# Substitutions in a nanobody against an MGMT family protein

The target is an MGMT family protein from Acidimicrobiales.

Target sequence: MAAVISRSGVVSPLSNAADLVFHRLLVSANSDPTASITHVLMALSEGEVVSYGDIAADAGWPRHARLVARILAEGVPGCAWWRVVTATGRLVPGAEIRQSKLLVAEGVTVVHARVVDAPHGRFHRQRP

Starting nanobody, numbered sequentially along its chain: EVQLVESGGGLVQAGGSLRLSCVASGITISSNALAWYRQPPGNERDWVATIDDGSTYYADSVKGRFTVSRDNAKNTLYLQMNSLEPEDTATYYCWDFDSQIWGQGTLVTVSS

Modelled complex:
Amino acid sequence: MAAVISRSGVVSPLSNAADLVFHRLLVSANSDPTASITHVLMALSEGEVVSYGDIAADAGWPRHARLVARILAEGVPGCAWWRVVTATGRLVPGAEIRQSKLLVAEGVTVVHARVVDAPHGRFHRQRP
Amino acid sequence: EVQLVESGGGLVQAGGSLRLSCVASGITISSNALAWYRQPPGNERDWVATIDDGSTYYADSVKGRFTVSRDNAKNTLYLQMNSLEPEDTATYYCWDFDSQIWGQGTLVTVSS
Repeated sequence: MAAVISRSGVVSPLSNAADLVFHRLLVSANSDPTASITHVLMALSEGEVVSYGDIAADAGWPRHARLVARILAEGVPGCAWWRVVTATGRLVPGAEIRQSKLLVAEGVTVVHARVVDAPHGRFHRQRP
Repeated sequence: EVQLVESGGGLVQAGGSLRLSCVASGITISSNALAWYRQPPGNERDWVATIDDGSTYYADSVKGRFTVSRDNAKNTLYLQMNSLEPEDTATYYCWDFDSQIWGQGTLVTVSS
């Protein structure tokens, strides 16, 4: 469906039936943080490293970093889970070797199970 | 259908031993990073142990008591648990980092 919602989020003057469908779609998207977080996770690209808080904020749920961690821990098939680390760059406990291999293959620098530099995202250092 | 199925849980006295199994079907796990997690009653799921490419890693609370291993011919992940303590009481889950799949869990109860 092409976006019917303006940037202001107002759609008038809809009939009660169309308005109810629009409200259900809008409420479902806003009241389902898992769908929003999953969408942001699936949009991460090669070499992009972000924190759990970054994902939460981009999904519209900025104080829900723990929810992001829970969603990832439950399993998101097809997700580049290895691209998400703590705000200080710490890798997933128990997965450090696997996560490091995946990250290094994408040009990320990992030292002692901590991301210190990445081509994109939170840990990107300015390059000439 | 891709599945991980845990077994081997049960009731055991403190100081005892138990071996958990996690059998994979629908996927081959021989090259995957695999882990055991546990969920104590009323608590969140905690990492226990990981095996990746022949290397093993353990949470501090289980080091020296638990051993994770893999039998590629049987497509099975194991957790050998020795010197069990009441604090080890939990539902134990296997997890495949590569396929992002959980097993259904097996309950371990350690009585004092």

All structures and outcomes here are computational predictions about the binding interface, not measurements.

## 1. Position 52

What happens on changing the binder's aspartate 52 to glutamate, in CDR2?

Predicted affinity decreases. Asp52 forms a salt bridge with target Arg98 and a hydrogen bond to its backbone, while the variant has no reliable pose. Glutamate keeps the charge, so its extra length probably misplaces the carboxylate. The starting design remains the parent, the best design so far, on which the next variant is built.

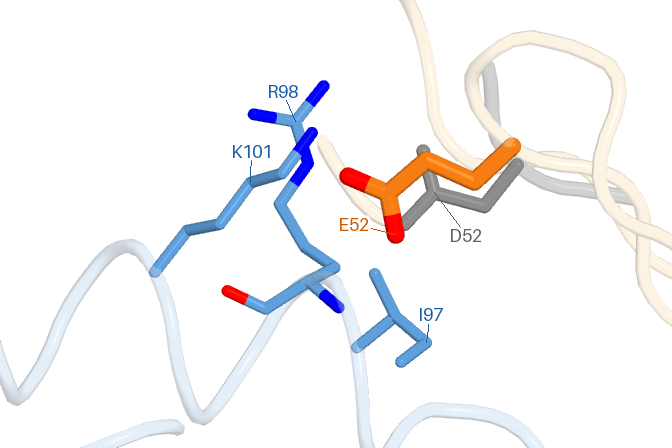
Aspartate 52 to glutamate, with the old side chain gray, the new one orange, and target Ile97, Arg98 and Lys101 blue. The close-ups each come from a single predicted structure, whose polar contacts are dashed; the discussion ignores those that don't recur across predictions.

## 2. Position 98

How does the binder fare with aspartate 98 to proline, in CDR3?

It is a much poorer predicted binder. Binder Asp98 supplies a second salt bridge to target Arg98, and the model cannot settle on a complex for this variant. Proline removes the charge and restricts the backbone, and either could be responsible.

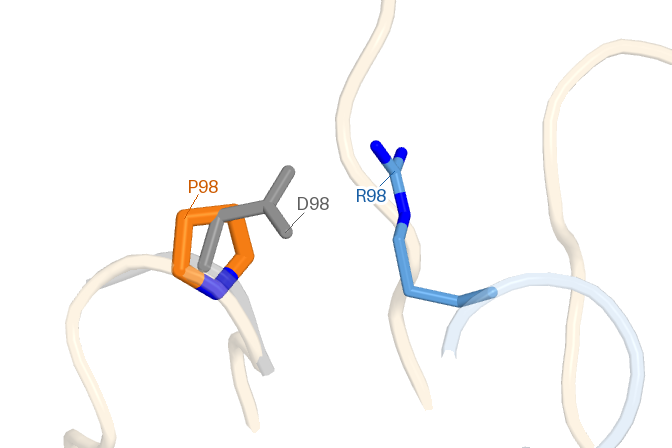
Aspartate 98 to proline beside target Arg98, laid onto the parent's pose.

## 3. Position 33

What does alanine 33 to glutamate do in the binder's CDR1?

It brings a large predicted loss. Ala33 rests against target Arg98, whereas the variant's placement is uncertain. Another acid might seem to suit an arginine, but there may be room here for little more than a methyl group.

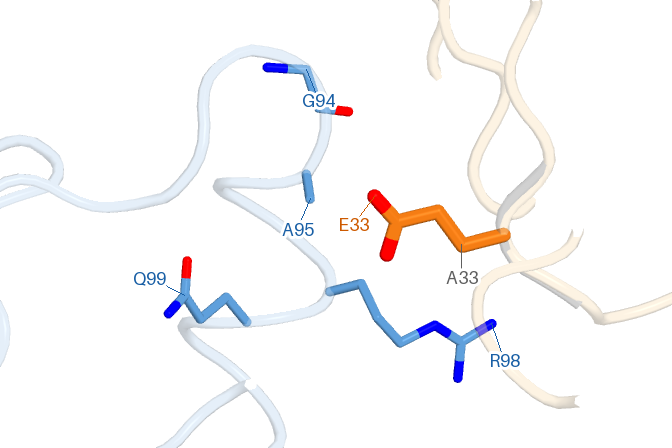
Alanine 33 to glutamate near target Gly94, Ala95 and Arg98, laid onto the parent's pose.

## 4. Positions 33 and 100

What follows from pairing alanine 33 to tyrosine with glutamine 100 to methionine, in the binder's CDR1 and CDR3?

By the model, this variant is far less likely to bind. In the parent, Ala33 touches target Arg98, and Gln100 lies against target Gly75, Val76 and Trp81. No dependable pose emerges after the change. Tyrosine may crowd the arginine, and methionine lacks glutamine's polar amide, but their effects cannot be separated.

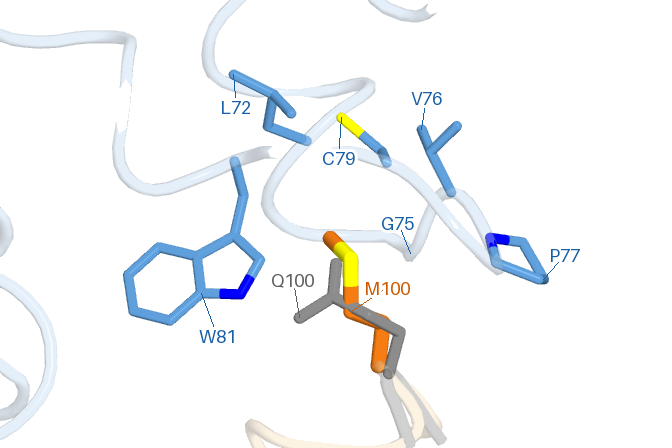
Glutamine 100 to methionine near target Gly75, Val76, Pro77 and Trp81.

## 5. Position 98

How does aspartate 98 to glutamate affect the binder?

Predicted affinity decreases sharply. The parent's salt bridge to target Arg98 gives way to an unresolved binding arrangement. Since the charge is unchanged, this CDR3 position seems to depend on aspartate's shorter reach.

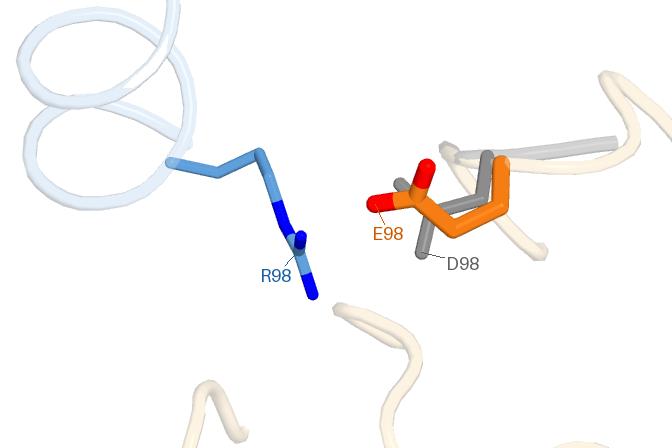
Aspartate 98 to glutamate beside target Arg98, laid onto the parent's pose.

## 6. Position 52

What is the effect of aspartate 52 to glycine in the binder?

The predicted loss is large. Glycine has no side chain to pair with target Arg98, and the variant cannot be placed with confidence. Added flexibility in CDR2 may compound the missing charge.

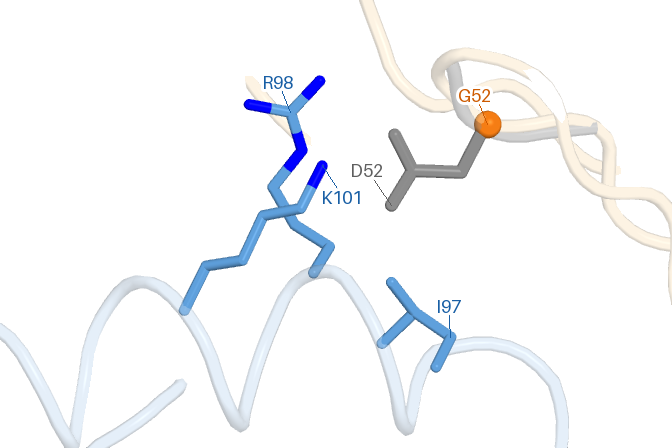
Aspartate 52 to glycine near target Ile97, Arg98 and Lys101, laid onto the parent's pose.

## 7. Positions 97 and 98

What if the binder's CDR3 takes both phenylalanine 97 to serine and aspartate 98 to glycine?

The result is a far poorer predicted binder. Phe97 packs against target Trp81 and Ala95, with a backbone hydrogen bond to Trp81, while Asp98 pairs with target Arg98. The variant has no credible pose. Losing either the ring or the charge could contribute, in unknown proportions.

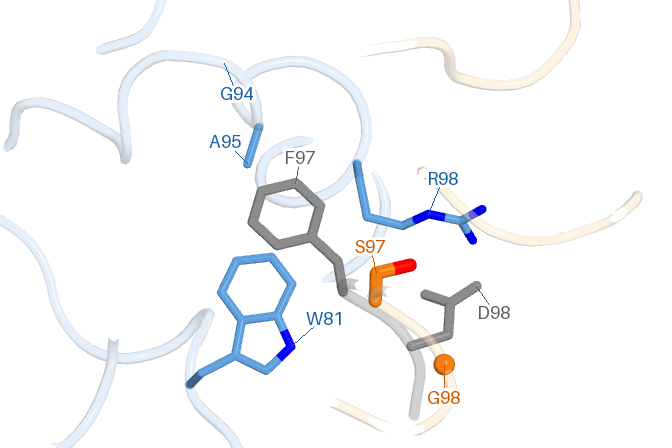
Phenylalanine 97 to serine and aspartate 98 to glycine near target Trp81, Ala95 and Arg98, laid onto the parent's pose.

## 8. Position 100

How does the binder respond to glutamine 100 to arginine?

It becomes much less likely to bind, by the model. Gln100 fits against target Gly75, Val76 and Trp81, but no trustworthy complex is found with arginine. A longer, charged side chain probably suits this uncharged patch poorly.

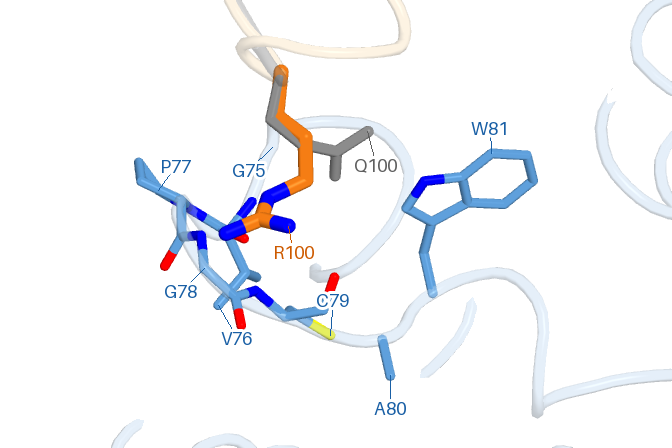
Glutamine 100 to arginine along target Gly75 through Trp81, laid onto the parent's pose.

## 9. Position 101

What comes of isoleucine 101 to phenylalanine, in the binder's CDR3?

Predicted affinity increases. Ile101 has no consistent contact with the target, whereas Phe101 lies against Pro77 in a target loop. Aromatic faces often pack well on proline rings, which plausibly explains the gain. This variant becomes the parent.

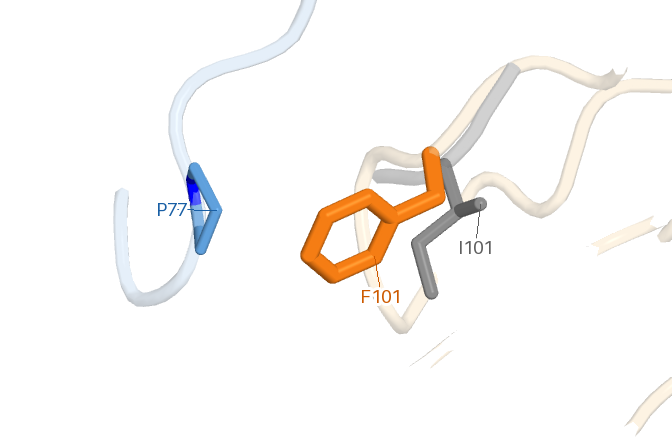
Isoleucine 101 to phenylalanine beside target Pro77.

## 10. Positions 52 and 101

What happens when the binder combines aspartate 52 to glutamate with phenylalanine 101 to proline?

A large predicted loss follows. In this parent, Asp52 forms salt bridges with target Arg98 and Lys101, and Phe101 covers target Pro77. The variant's pose is uncertain. Glutamate alone is unfavorable in variant 1, and proline may add to the cost by removing the aromatic contact.

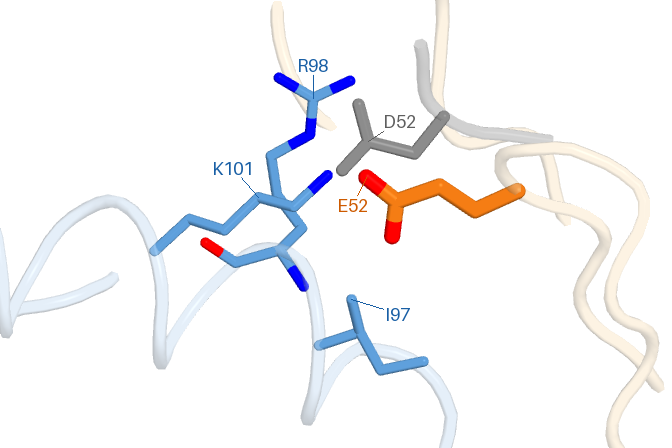
Aspartate 52 to glutamate near target Ile97, Arg98 and Lys101.

## 11. Position 52

Where does aspartate 52 to serine leave the binder?

It is far less likely to bind, by the model. Serine is small and polar but cannot replace the salt bridges to target Arg98 and Lys101, and no firm pose results. Together with glutamate and glycine, this suggests that the position needs both negative charge and short length.

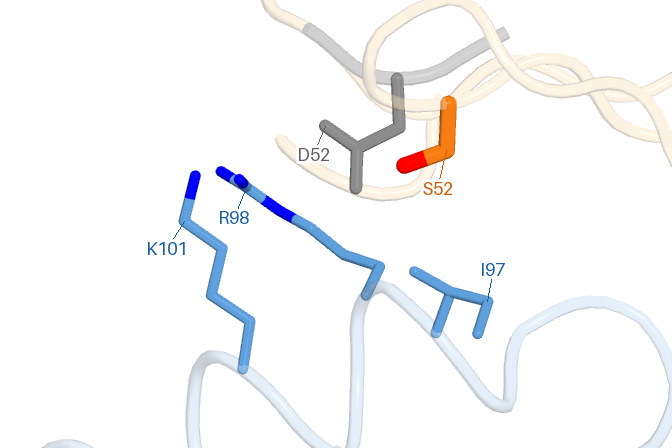
Aspartate 52 to serine near target Ile97, Arg98 and Lys101.

## 12. Position 95

What does tryptophan 95 to valine do in the binder's CDR3?

Predicted affinity decreases steeply. Trp95 lies against target Gly75, and the valine variant cannot be reliably positioned. Glycine leaves its backbone accessible to a broad ring, and valine is probably too short to reach it.

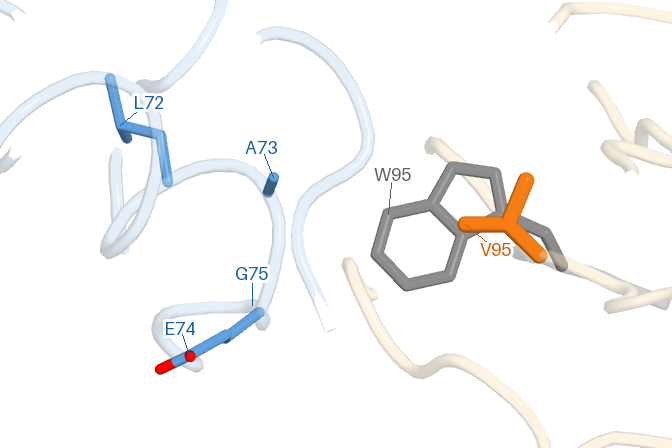
Tryptophan 95 to valine near target Leu72, Ala73, Glu74 and Gly75.

## 13. Positions 32 and 53

How does the binder fare with asparagine 32 to histidine in CDR1 and aspartate 53 to proline in CDR2?

It is a much better predicted binder. Asn32 has no stable target contact, and His32 only grazes target Arg98. Asp53 brushes target Lys101, while Pro53 lightly touches both Arg98 and Lys101. Elsewhere, binder Tyr57 gains packing against target Gly94 and hydrogen bonds to the backbones of Gly94 and Glu96.

The faint direct contacts hardly explain so large a gain. Proline may steady CDR2, but neither substitution is tested alone. Both pass into the new parent.

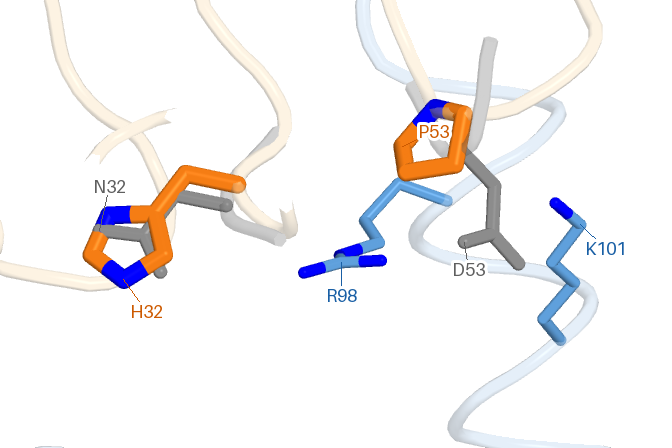
Aspartate 53 to proline and asparagine 32 to histidine near target Arg98 and Lys101.

## 14. Positions 31 and 97

What results from serine 31 to glutamine in the binder's CDR1, together with phenylalanine 97 to arginine?

The pair gives a large predicted loss. Gln31 keeps the backbone hydrogen bond to target Arg98. Binder Arg97 still touches target Trp81, but the backbone hydrogen bond to it and the packing on target Ala95 are gone, and the nanobody sits differently. The contacts point toward position 97 without isolating it.

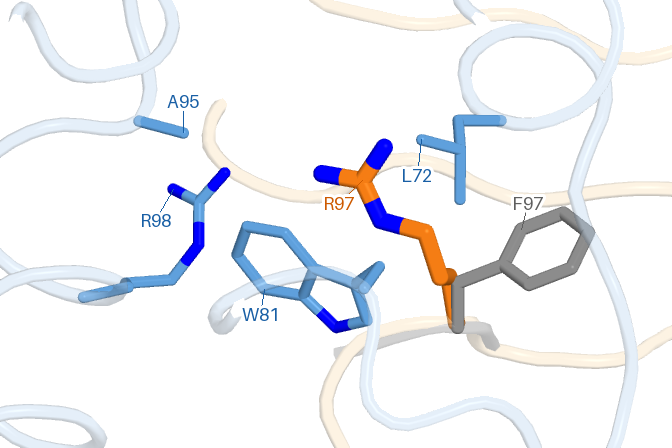
Phenylalanine 97 to arginine near target Trp81, Ala95 and Arg98, with the parent laid onto the new pose.

## 15. Positions 31 and 97

What about serine 31 to tryptophan with phenylalanine 97 to tyrosine?

This variant is a much poorer predicted binder. Both binder positions keep their contacts, 31 with target Arg98 and 97 with target Trp81 and Ala95. However, binder Asp52 loses its packing on Arg98 and its salt bridge to target Lys101, and binder Tyr57 loses its hydrogen bond to target Glu96. Added bulk at either substituted site may shift the fit of CDR2.

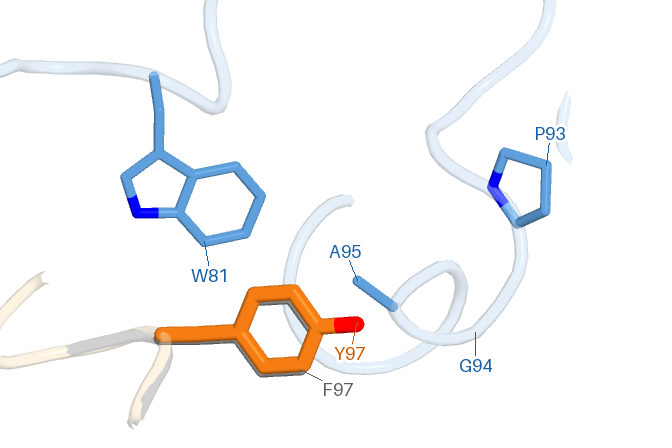
Phenylalanine 97 to tyrosine near target Trp81, Pro93, Gly94 and Ala95.

## 16. Position 101

How does phenylalanine 101 to leucine affect the binder?

Predicted affinity decreases greatly. Leucine only skims target Pro77, where phenylalanine packs against it, and neighboring binder Gln100 loses its hydrogen bond to the backbone of target Val76. As with the original isoleucine, hydrophobicity alone seems a poor substitute for a flat ring.

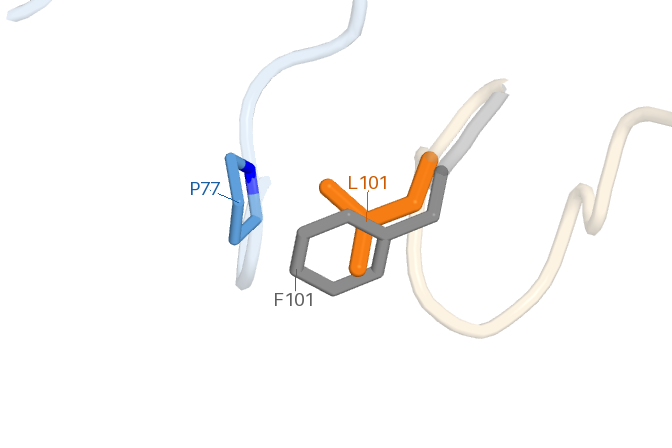
Phenylalanine 101 to leucine beside target Pro77.

## 17. Position 50

What is the effect of threonine 50 to phenylalanine, in the binder's CDR2?

The model finds this variant far less likely to bind. Thr50 makes a hydrogen bond to the backbone of target Gly94, and no convincing pose remains after the substitution. Phenylalanine lacks the hydroxyl and is probably too bulky so near the target's main chain.

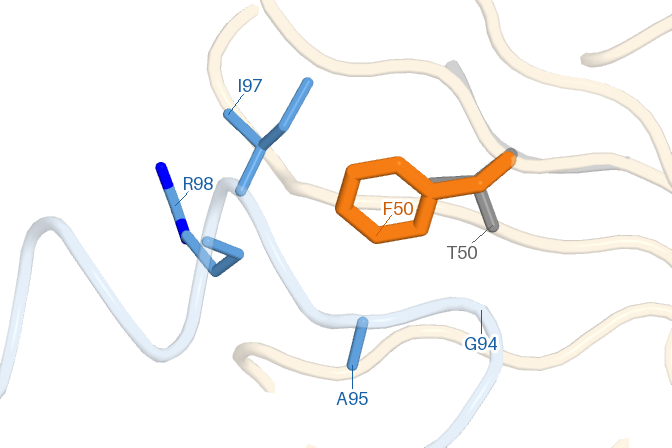
Threonine 50 to phenylalanine near target Gly94, Ala95, Ile97 and Arg98, laid onto the parent's pose.

## 18. Position 57

What follows from tyrosine 57 to threonine, also in the binder's CDR2?

There is a predicted gain. Tyr57 makes hydrogen bonds to the backbones of target Gly94, Glu96 and Ile97 and packs against Gly94 and Ile97, whereas Thr57 only just reaches those last two. The contacts do not explain the improvement, though it suggests that the tyrosine's bonds are dispensable. Thr57 is carried into the parent.

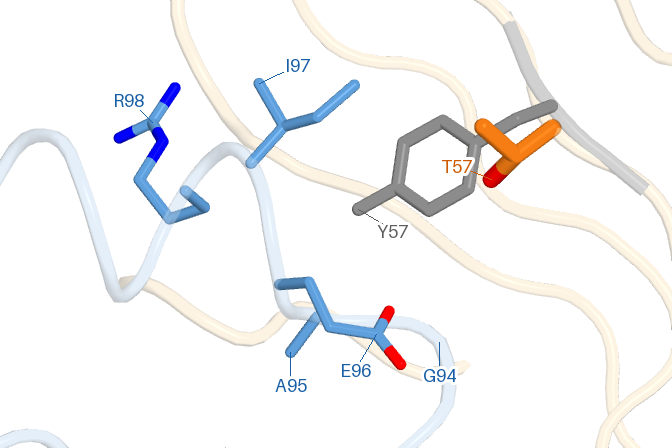
Tyrosine 57 to threonine near target Gly94, Glu96 and Ile97.

## 19. Position 100

What does glutamine 100 to alanine do to the binder?

It causes a large predicted loss. Gln100 packs against target Gly75, Val76, Pro77 and Trp81 and makes a hydrogen bond to the Val76 backbone. Alanine retains only the Gly75 contact, and binder Phe101 loses its packing on Pro77. With variant 16, this suggests that the two binder neighbors hold each other in place.

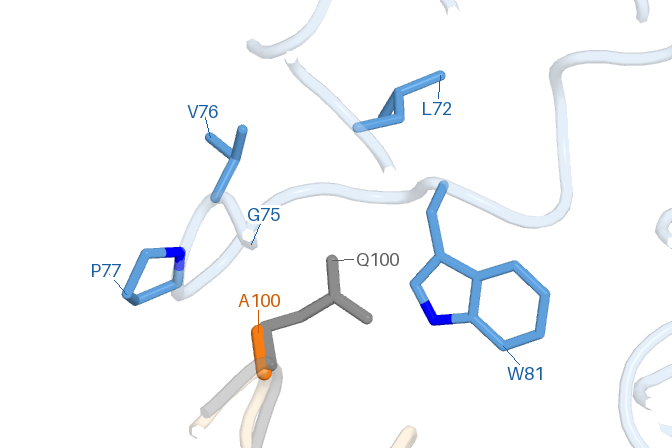
Glutamine 100 to alanine near target Gly75, Val76, Pro77 and Trp81.

## The resulting design and what the target favors

Variant 18 is the best overall and a far better predicted binder than the starting nanobody. It carries asparagine 32 to histidine, aspartate 53 to proline, tyrosine 57 to threonine and isoleucine 101 to phenylalanine, and its interface is modelled with confidence.

Final sequence: EVQLVESGGGLVQAGGSLRLSCVASGITISSHALAWYRQPPGNERDWVATIDPGSTTYADSVKGRFTVSRDNAKNTLYLQMNSLEPEDTATYYCWDFDSQFWGQGTLVTVSS

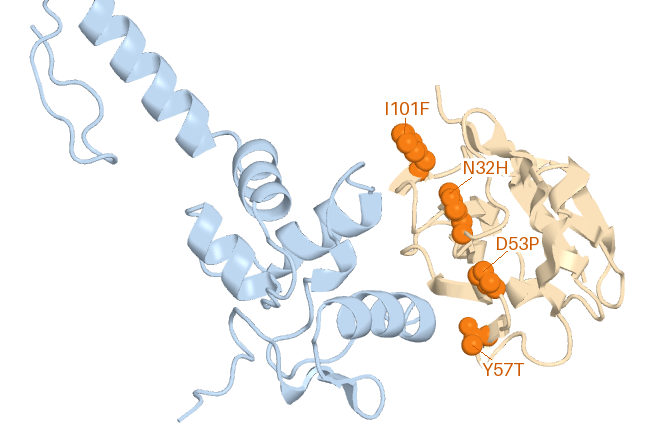
The whole final complex, with the target pale blue, the binder pale orange, and side chains that differ from the start as orange spheres.

Around the target's helical Arg98 and Lys101, the predictions favor short acidic side chains. Binder Asp52 pairs with both, and Asp98 adds a second salt bridge to the arginine, which also meets the binder's small Ala33 and the backbone of Ser31. Nearby, binder Thr50 offers a compact hydrogen-bonding group to target Gly94, against which framework Trp47 packs.

Along the target's Gly75 to Pro77 loop and Trp81, the predictions favor aromatic rings around a neutral amide: binder Trp95 on Gly75, Phe97 on Trp81 and Ala95, Phe101 on Pro77, and Gln100 bonded to the Val76 backbone. Framework Trp102 extends this patch to target Ala73 and Glu74, though neither framework tryptophan is tested. At the binder's lightly contacting positions, the model prefers His32 with Pro53 as a pair, and threonine over tyrosine at 57.

The predictions weigh against lengthening or removing either key aspartate, enlarging binder positions 33 or 50, putting arginine or alanine at 100, and trading the rings at 95 or 101 for aliphatic side chains. Every variant that replaces Phe97 also fares poorly, although each carries a second substitution.